# Substitutions in a minibinder against Leptonema PilZ

The target was the type IV pilus assembly protein PilZ from Leptonema, or possibly one domain of it, and the binder was a helical miniprotein of 77 residues. Every structure and binding effect described here was a computed prediction, not a measurement.

Target sequence: MPDFTSDAQLRDPSKQKRRNARIAVRIEAEFRMAGESATHPADLIDLGTGGIGLTARMPLYPGDRLILSFRLEDRYIEASVVVSRASGKNFGVIFEDPDDPAIGHVQDYIQKKFFAR

Starting design: SEFDENIDEYAMNDLEDFIYDIKNFDEEVSAEELKEYYEEEKIYIDQLAELGISPKMYKKLQKYLDFLKKEYEKRLQ

Predicted starting complex, target first:
């Protein structure tokens, strides 16, 4: 049987010494489902190196793979992400590739927001 | 707008996950690491307030911050 970890195991804090940096945002975005060309609107609510929170008007399910697109100031970001949580119209996604250059761009933006006014 | 309608629900879902994680912190996590986490969460909650979460939701998040503050202060001793 594949080890589909329970929600409790996915949230085991003994394996995570601290949370990744994140900020609350309101950024217009769009995404397409993997293997499809049609784009759908979304709003980013939460931006972090460990994942992104978004709202969308269509159903998304844990395991769905998306290509998410948005702009941070003058930088266009396109990232492959996987839906990790879904509740109503709110979805959490994580970066599919832990070495995605988008992670570094997100980190730079967060750091700038913490220190800039 | 749809964003305004969803922000409280988003904050609630996020809070529930954080509460479970925070209550199970490993004792080996340093006071400084917890203080850093507290400071980051405080900024995040202030940002959520700027985005328009309800006063009821803000009060819940402040209780979370209070728990985190008590934990790092405990480990400073």
């Amino acid at each position: 049987m594949p080890d589909f970890t329970s929600d409790a195991q996915l949230r085991d804090p003994s394996k995570q010494k601290r949370r990744n940096a994140r900020i609350a945002v309101r950024i217009e975005a769009e995404f397409r489902m993997a293997g499809e060309s049609a784009t759908h609107p979304a709003d980013l609510i939460d931006l972090g190196t460990g994942g992104i929170g978004l709202t969308a008007r269509m159903p998304l399910y844990p395991g769905d793979r998306l290509i998410l697109s948005f702009r941070l100031e003058d930088r266009y970001i396109e990232a492959s992400v996987v839906v990790s949580r879904a509740s109503g119209k709110n979805f959490g996604v994580i970066f599919e590739d832990p070495d995605d250059p988008a992670i570094g761009h997100v980190q730079d933006y967060i750091q700038k927001k913490f220190f800039a006014r | 707008s749809e964003f305004d309608e969803n922000i409280d629900e988003y904050a609630m879902n996020d809070l529930e996950d954080f509460i479970y994680d925070i209550k199970n912190f490993d004792e080996e996590v340093s006071a400084e690491e917890l203080k850093e986490y507290y400071e980051e969460e405080k900024i995040y909650i202030d940002q959520l307030a700027e985005l328009g979460i309800s006063p009821k939701m803000y009060k819940k998040l402040q209780k979370y911050l209070d728990f985190l503050k008590k934990e790092y202060e405990k480990r400073l001793q």

The binder met the target with its N-terminal loop and its first two helices. In the loop, E2 formed salt bridges with target R57 and K89, and D4 with target R26. On helix 1, Y10 lay against target I45, D46, G53 and N90 and hydrogen-bonded to D46, while D14 and D17 paired with target R22 and R85.

Helix 2 covered the target's strand from R22 to A24, chiefly through Y44, Q47, L48 and L51, and its I43 rested on target F114. Each mutant was compared with the baseline, meaning the best design up to that point.

## Q to S at position 47

Changing Q to S at position 47 gave a mutant that ranked better and became the baseline. Like glutamine, this helix 2 serine lay against target I23 and A24 and hydrogen-bonded to the A24 backbone. The shorter side chain may have made that bond with less loss of flexibility. The pose also shifted, bringing binder E40 onto target R19 and parting binder Y10 from target D46.

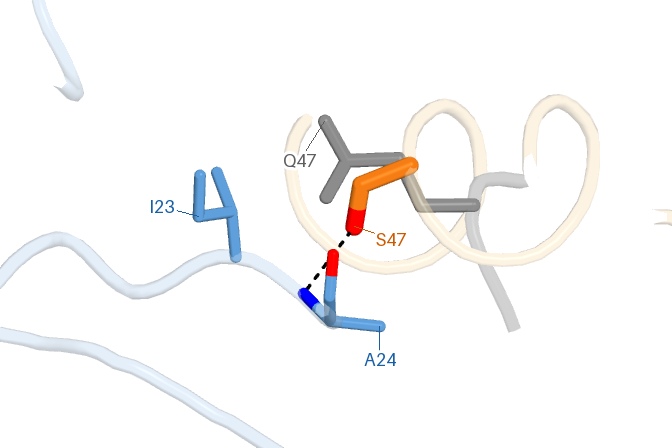
Q to S at position 47 beside target I23 and A24, with the old side chain gray, the new one orange and target residues blue. These views use one predicted model apiece and draw its polar contacts as dashes; only those that persist from model to model count as bonds in the text.

## N to S at position 13, E to H at position 41

With N to S at position 13 and E to H at position 41, the mutant ranked worse. On helix 1, serine exchanged a marginal contact with target N90 for one with R85. On helix 2, E41 had grazed target R22, whereas histidine found no steady partner. Removing a negative charge near an arginine may have been costly, though neither substitution was tested alone.

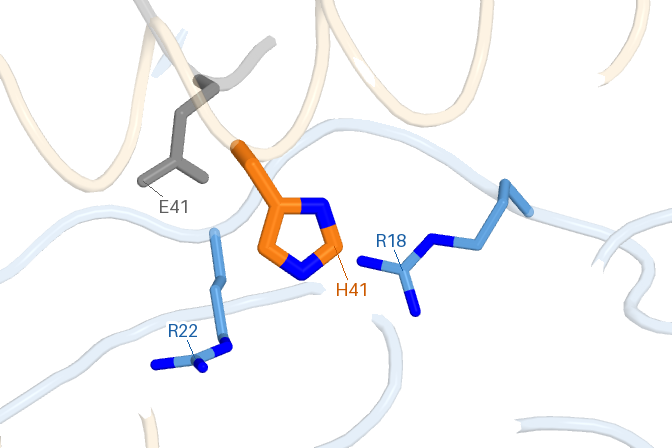
E to H at position 41, with target R18 and R22.

## Y to W at position 44, L to F at position 51

Combining Y to W at position 44 with L to F at position 51 reduced predicted binding. Tryptophan kept the tyrosine's contacts with target R22, I23 and A24 and added D46. Phenylalanine, like leucine, touched target A24, V25 and R26. The contacts showed no obvious defect, although the pose moved, perhaps to accommodate the larger rings on helix 2.

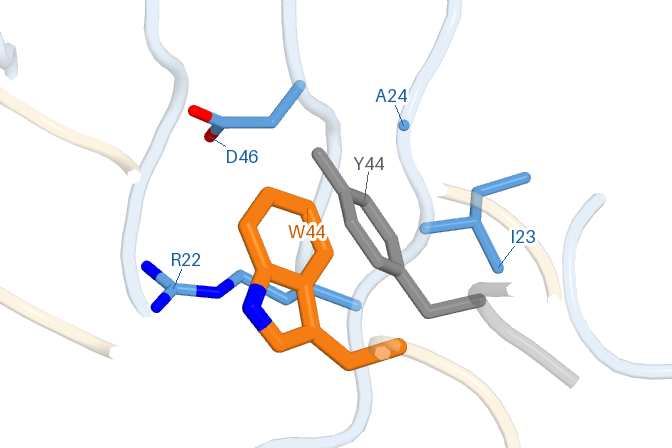
Y to W at position 44, with target R22, I23, A24 and D46.

## I to S at position 43

The mutant with I to S at position 43 ranked worse. Serine still touched target F114, but probably covered less of its ring. As the pose adjusted, binder S47 left target I23, while binder Y10 and Y44 gained hydrogen bonds to target D46. Added hydrogen bonds thus did not guarantee a better design.

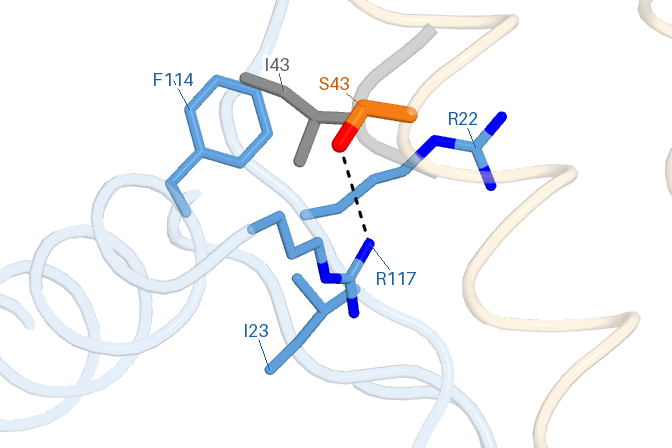
I to S at position 43, with target R22, I23, F114 and R117.

## S to L at position 47

Substituting S to L at position 47 sharply reduced predicted binding. Serine had sat against target I23 and A24, but the mutant could not be placed reliably on the target. Both glutamine and serine could hydrogen-bond to the A24 backbone through their side chains. Leucine could not, and its branched bulk may also have crowded the strand.

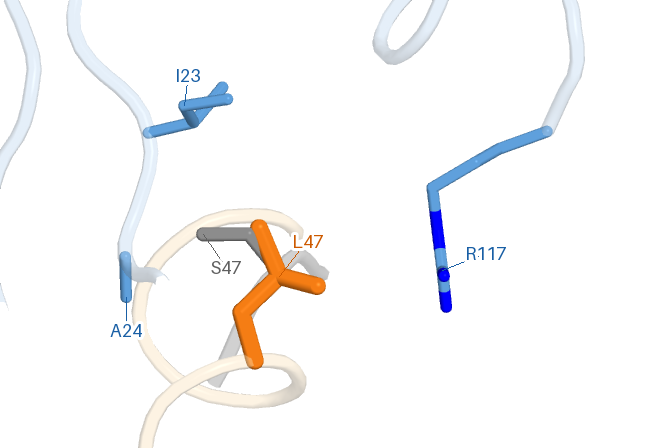
S to L at position 47, with target I23, A24 and R117.

## Y to E at position 44

After Y to E at position 44, the design ranked far worse, and its binding geometry was uncertain. The tyrosine ring had spread over target R22, I23 and A24. Glutamate offered no comparable flat surface and would have brought a negative charge near target D46, either of which could have outweighed attraction to R22.

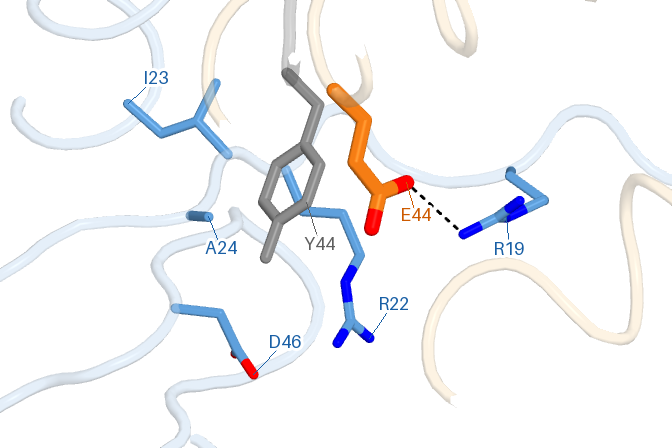
Y to E at position 44, with target R19, R22, I23, A24 and D46.

## E to N at position 40, I to N at position 43

Pairing E to N at position 40 with I to N at position 43 improved predicted binding, and both were carried forward. On helix 2, E40 had simply leaned on target R19, whereas N40 hydrogen-bonded to its backbone and touched A21. An amide can donate such a bond, which a carboxylate cannot. N43 stayed on target F114, and binder Y10 regained its hydrogen bond to target D46. The credit could not be divided between the substitutions.

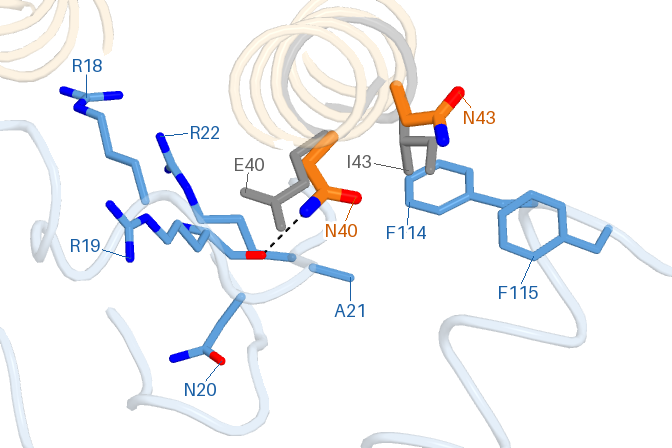
E to N at position 40 and I to N at position 43, with target R18 through R22, F114 and F115.

## N to Y at position 40

A further change of N to Y at position 40 ranked worse. Tyrosine reached across target R19, N20, A21 and F115, but the hydrogen bond to the R19 backbone disappeared and the pose shifted. A short, well-placed polar group seemed to be worth more here than broad contact.

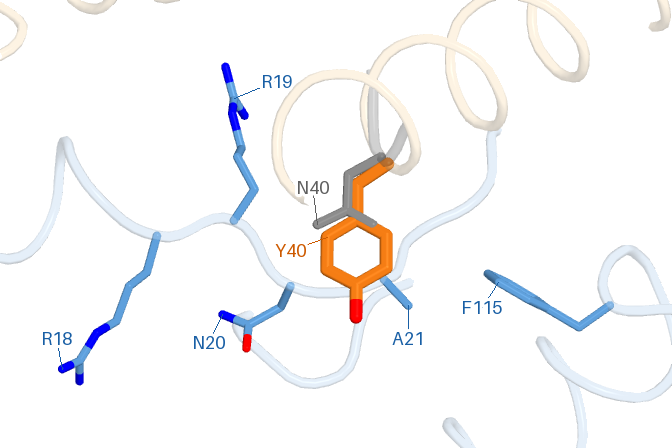
N to Y at position 40, with target R18 through A21 and F115.

## V to T at position 29, L to Y at position 48

When V to T at position 29 accompanied L to Y at position 48, predicted binding was greatly reduced. Position 29, in a binder loop, had no steady target contact in either form. On helix 2, tyrosine touched target A24 as leucine had, and elsewhere binder N13 lost its hydrogen bond to target S87. These small differences did not account for so large a decline.

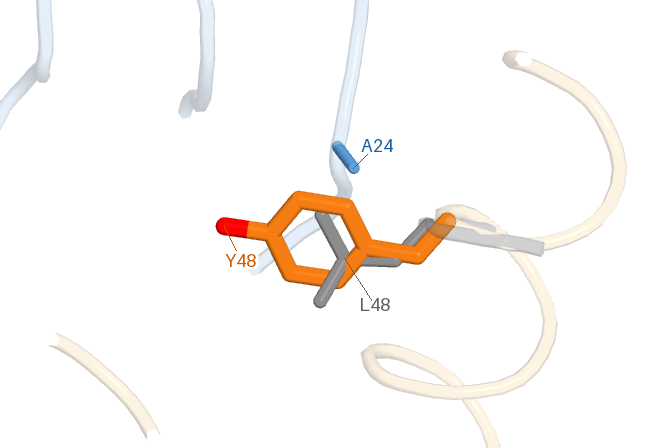
L to Y at position 48, with target A24.

## L to N at position 51

The substitution L to N at position 51 ranked better and was kept. Asparagine preserved the leucine's contacts with target A24 and V25 and added a hydrogen bond to the A24 backbone. An exposed strand edge offers polar groups to a suitable amide, which may have contributed to the gain.

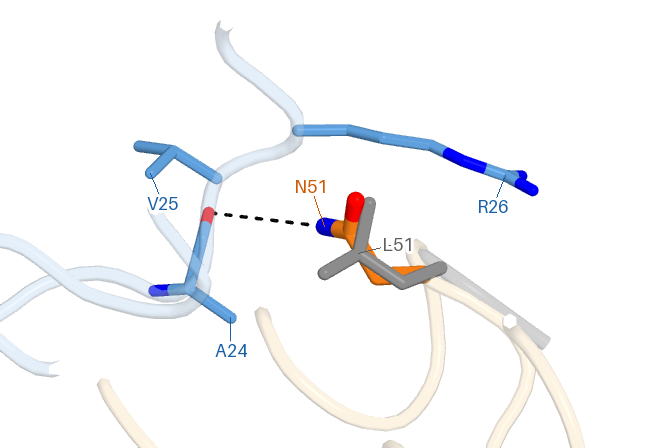
L to N at position 51, with target A24, V25 and R26.

## F to L at position 3, N to E at position 40

The mutant carrying F to L at position 3 and N to E at position 40 ranked far worse. In the N-terminal loop, leucine stayed against target R26, though without an aromatic face for the arginine. Glutamate kept the contact with target A21 but lost the bond to the R19 backbone. That loss echoed the tyrosine mutant at position 40, although position 3 may have shared the blame.

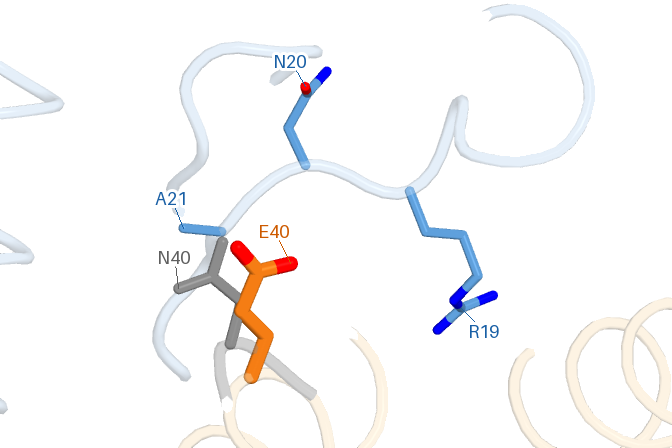
N to E at position 40, with target R19, N20 and A21.

## I to L at position 7, D to E at position 46

Together, I to L at position 7 and D to E at position 46 improved predicted binding and entered the baseline. Position 7, on helix 1, only brushed target I45 before and after, and binder position 46, on helix 2, had no steady partner. In the shifted pose, binder N51 gained a backbone hydrogen bond with target R26, which binder F3 no longer touched. The benefit was probably indirect, perhaps because leucine and glutamate favor helices more than the residues they replaced.

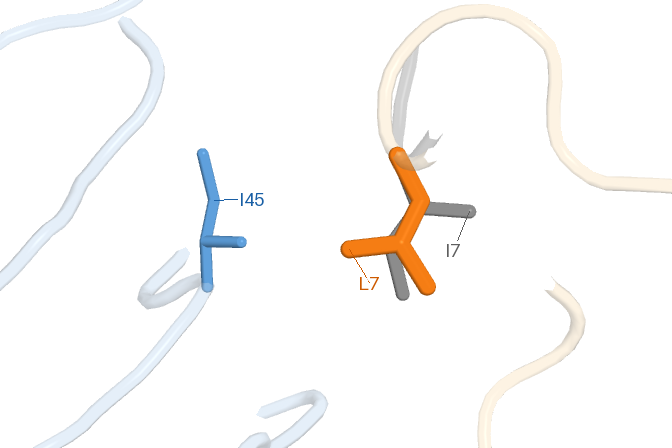
I to L at position 7, with target I45.

## N to L at position 6, E to W at position 41

Introducing N to L at position 6 and E to W at position 41 strongly reduced predicted binding. On helix 1, a hydrogen bond to target N90 gave way to leucine contacts with T55 and K89. E41 had by now formed a salt bridge with target R22, which tryptophan merely skimmed. Binder N51 also lost its bond with target R26. The hydrophobic contacts apparently did not compensate for the polar pairings.

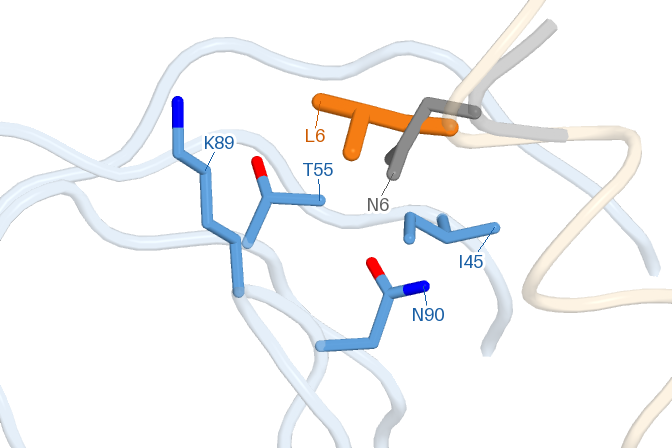
N to L at position 6, with target I45, T55, K89 and N90.

## E to D at position 2

Shortening E to D at position 2 left predicted binding essentially unchanged, and the baseline stood. Although E2 had formed salt bridges in the starting design, neither acid now held a steady contact with the target. The pose moved, but side-chain length seemed to matter little at this loop position.

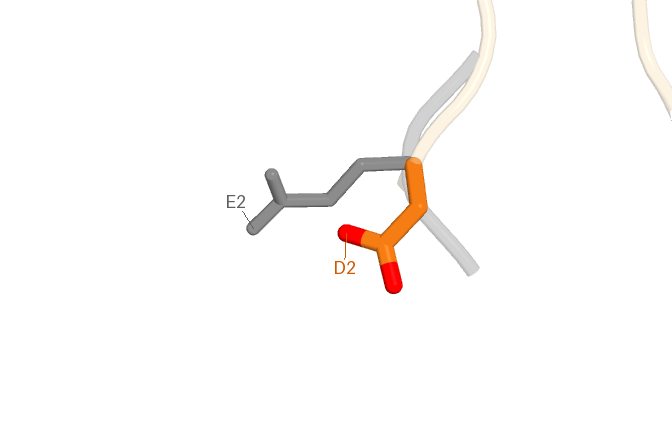
E to D at position 2, with the old binder laid onto the new pose and no target residue near enough to draw.

## N to V at position 51

With N to V at position 51, the mutant ranked about the same and was not adopted. Valine stayed against target A24 and V25 but lost the hydrogen bonds with A24 and R26. Meanwhile, binder E2 recovered its salt bridges with target R57 and K89, and binder F3 returned to target R26. These gains may have offset the loss.

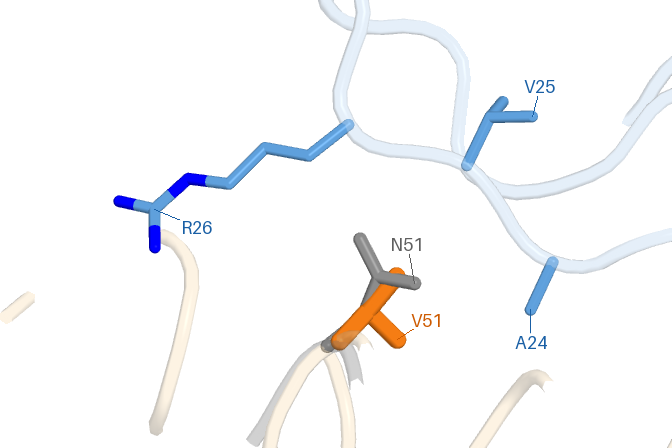
N to V at position 51, with target A24, V25 and R26.

## N to L at position 51, F to E at position 67

For N to L at position 51 with F to E at position 67, predicted binding was about unchanged, so the baseline remained. Leucine touched target A24 and V25 without the asparagine's hydrogen bonds, while position 67, on helix 3, had no steady target contact either way. Target R26 gained binder F3 but lost its salt bridge to binder D4. Asparagine's earlier advantage over leucine therefore seemed to depend on the surrounding sequence and pose.

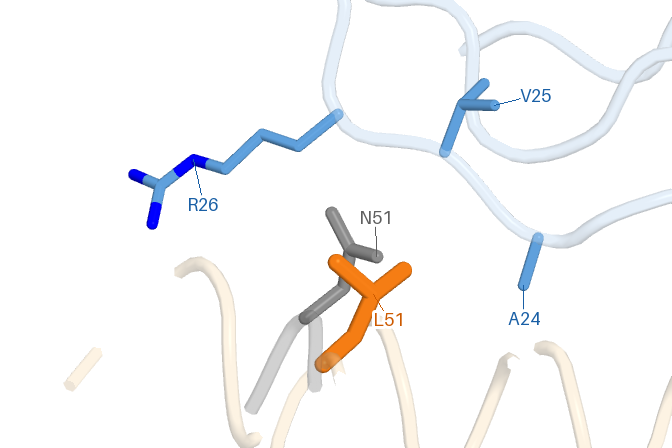
N to L at position 51, with target A24, V25 and R26.

## N to Q at position 6, F to Y at position 18

The combination of N to Q at position 6 and F to Y at position 18, both on helix 1, ranked worse. Glutamine kept the hydrogen bond to target N90 and added contact with T55. Unlike phenylalanine, tyrosine engaged the target, lying against R18 and hydrogen-bonding to R22. However, the pose shifted, and target R26 exchanged its bond with binder N51 for contact with F3. The contacts gave no clear reason for the decline.

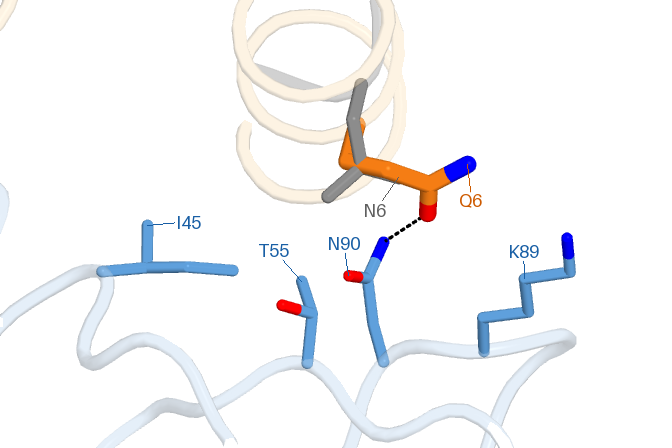
N to Q at position 6, with target I45, T55, K89 and N90.

## Y to K at position 10

Predicted binding after Y to K at position 10 was much reduced. Tyrosine had covered target I45, D46, G53 and N90 and hydrogen-bonded to D46. Lysine formed a salt bridge with D46 and still touched I45, but left G53 and N90 and brought its positive charge near target R22. The new pose also put binder D14 near the like-charged target D46. Lost ring packing and repulsion probably outweighed the new salt bridges, including one from binder D21 to target R19.

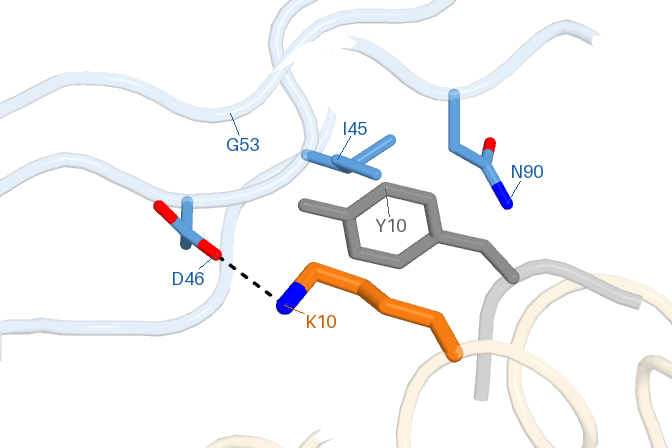
Y to K at position 10, with target I45, D46, G53 and N90.

## E to D at position 33

The mutant with E to D at position 33 ranked level with the baseline and was not retained. This helix 2 glutamate had formed a salt bridge with target R19, whereas the shorter aspartate rested against K17. Either acid may have suited this positively charged stretch without needing a particular partner.

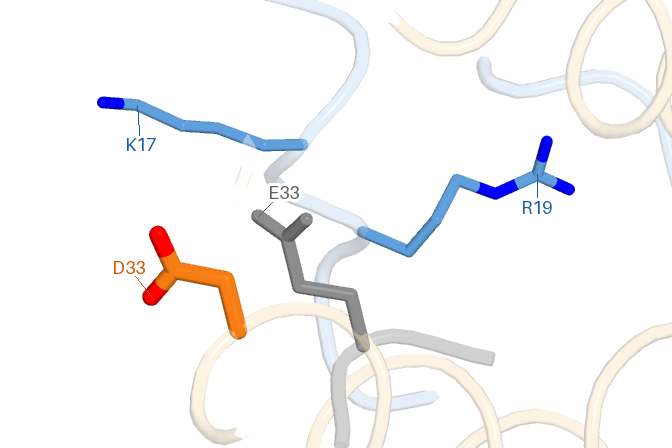
E to D at position 33, with target K17 and R19.

## The final design

The best design carried I to L at position 7, E to N at 40, I to N at 43, D to E at 46, Q to S at 47 and L to N at 51. It ranked far better than the start, and its interface was predicted with confidence.

Final sequence: SEFDENLDEYAMNDLEDFIYDIKNFDEEVSAEELKEYYENEKNYIESLAENGISPKMYKKLQKYLDFLKKEYEKRLQ

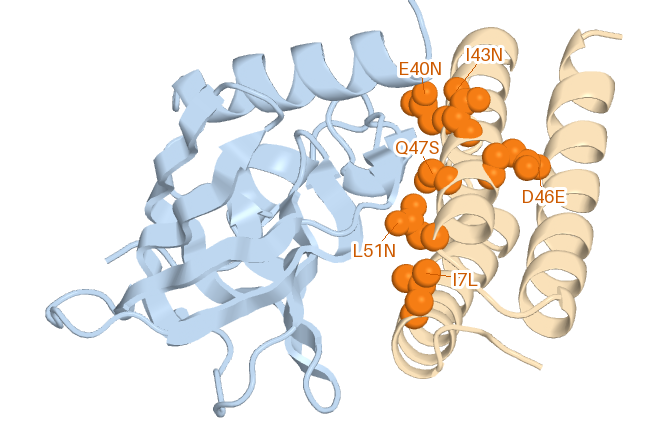
The final complex, with the target pale blue, the binder pale orange and side chains that differ from the start as orange spheres.

## What the target wanted

The predictions favored tyrosines at binder positions 10 and 44, covering the target's I45 to D46 region and R22 to A24 strand, with hydrogen bonds to target D46. A charged replacement at either position greatly reduced predicted binding.

They also favored compact polar side chains facing the target's backbone, namely asparagine at binder position 40 for R19 and serine at 47 for A24. Position 51 was more tolerant, with valine about matching asparagine. At position 43, against target F114, serine alone ranked worse than isoleucine, while asparagine was accepted alongside N40.

Around this core, binder D4, D14, D17, E33 and E41 paired with the target's arginines, and N6 and N13 hydrogen-bonded to target N90 and S87. The predictions argued against tyrosine at position 40 and leucine at 47. Less certainly, since these came in paired substitutions, they also disfavored removing the acid at 41, restoring one at 40, or placing larger rings at 44, 48 and 51.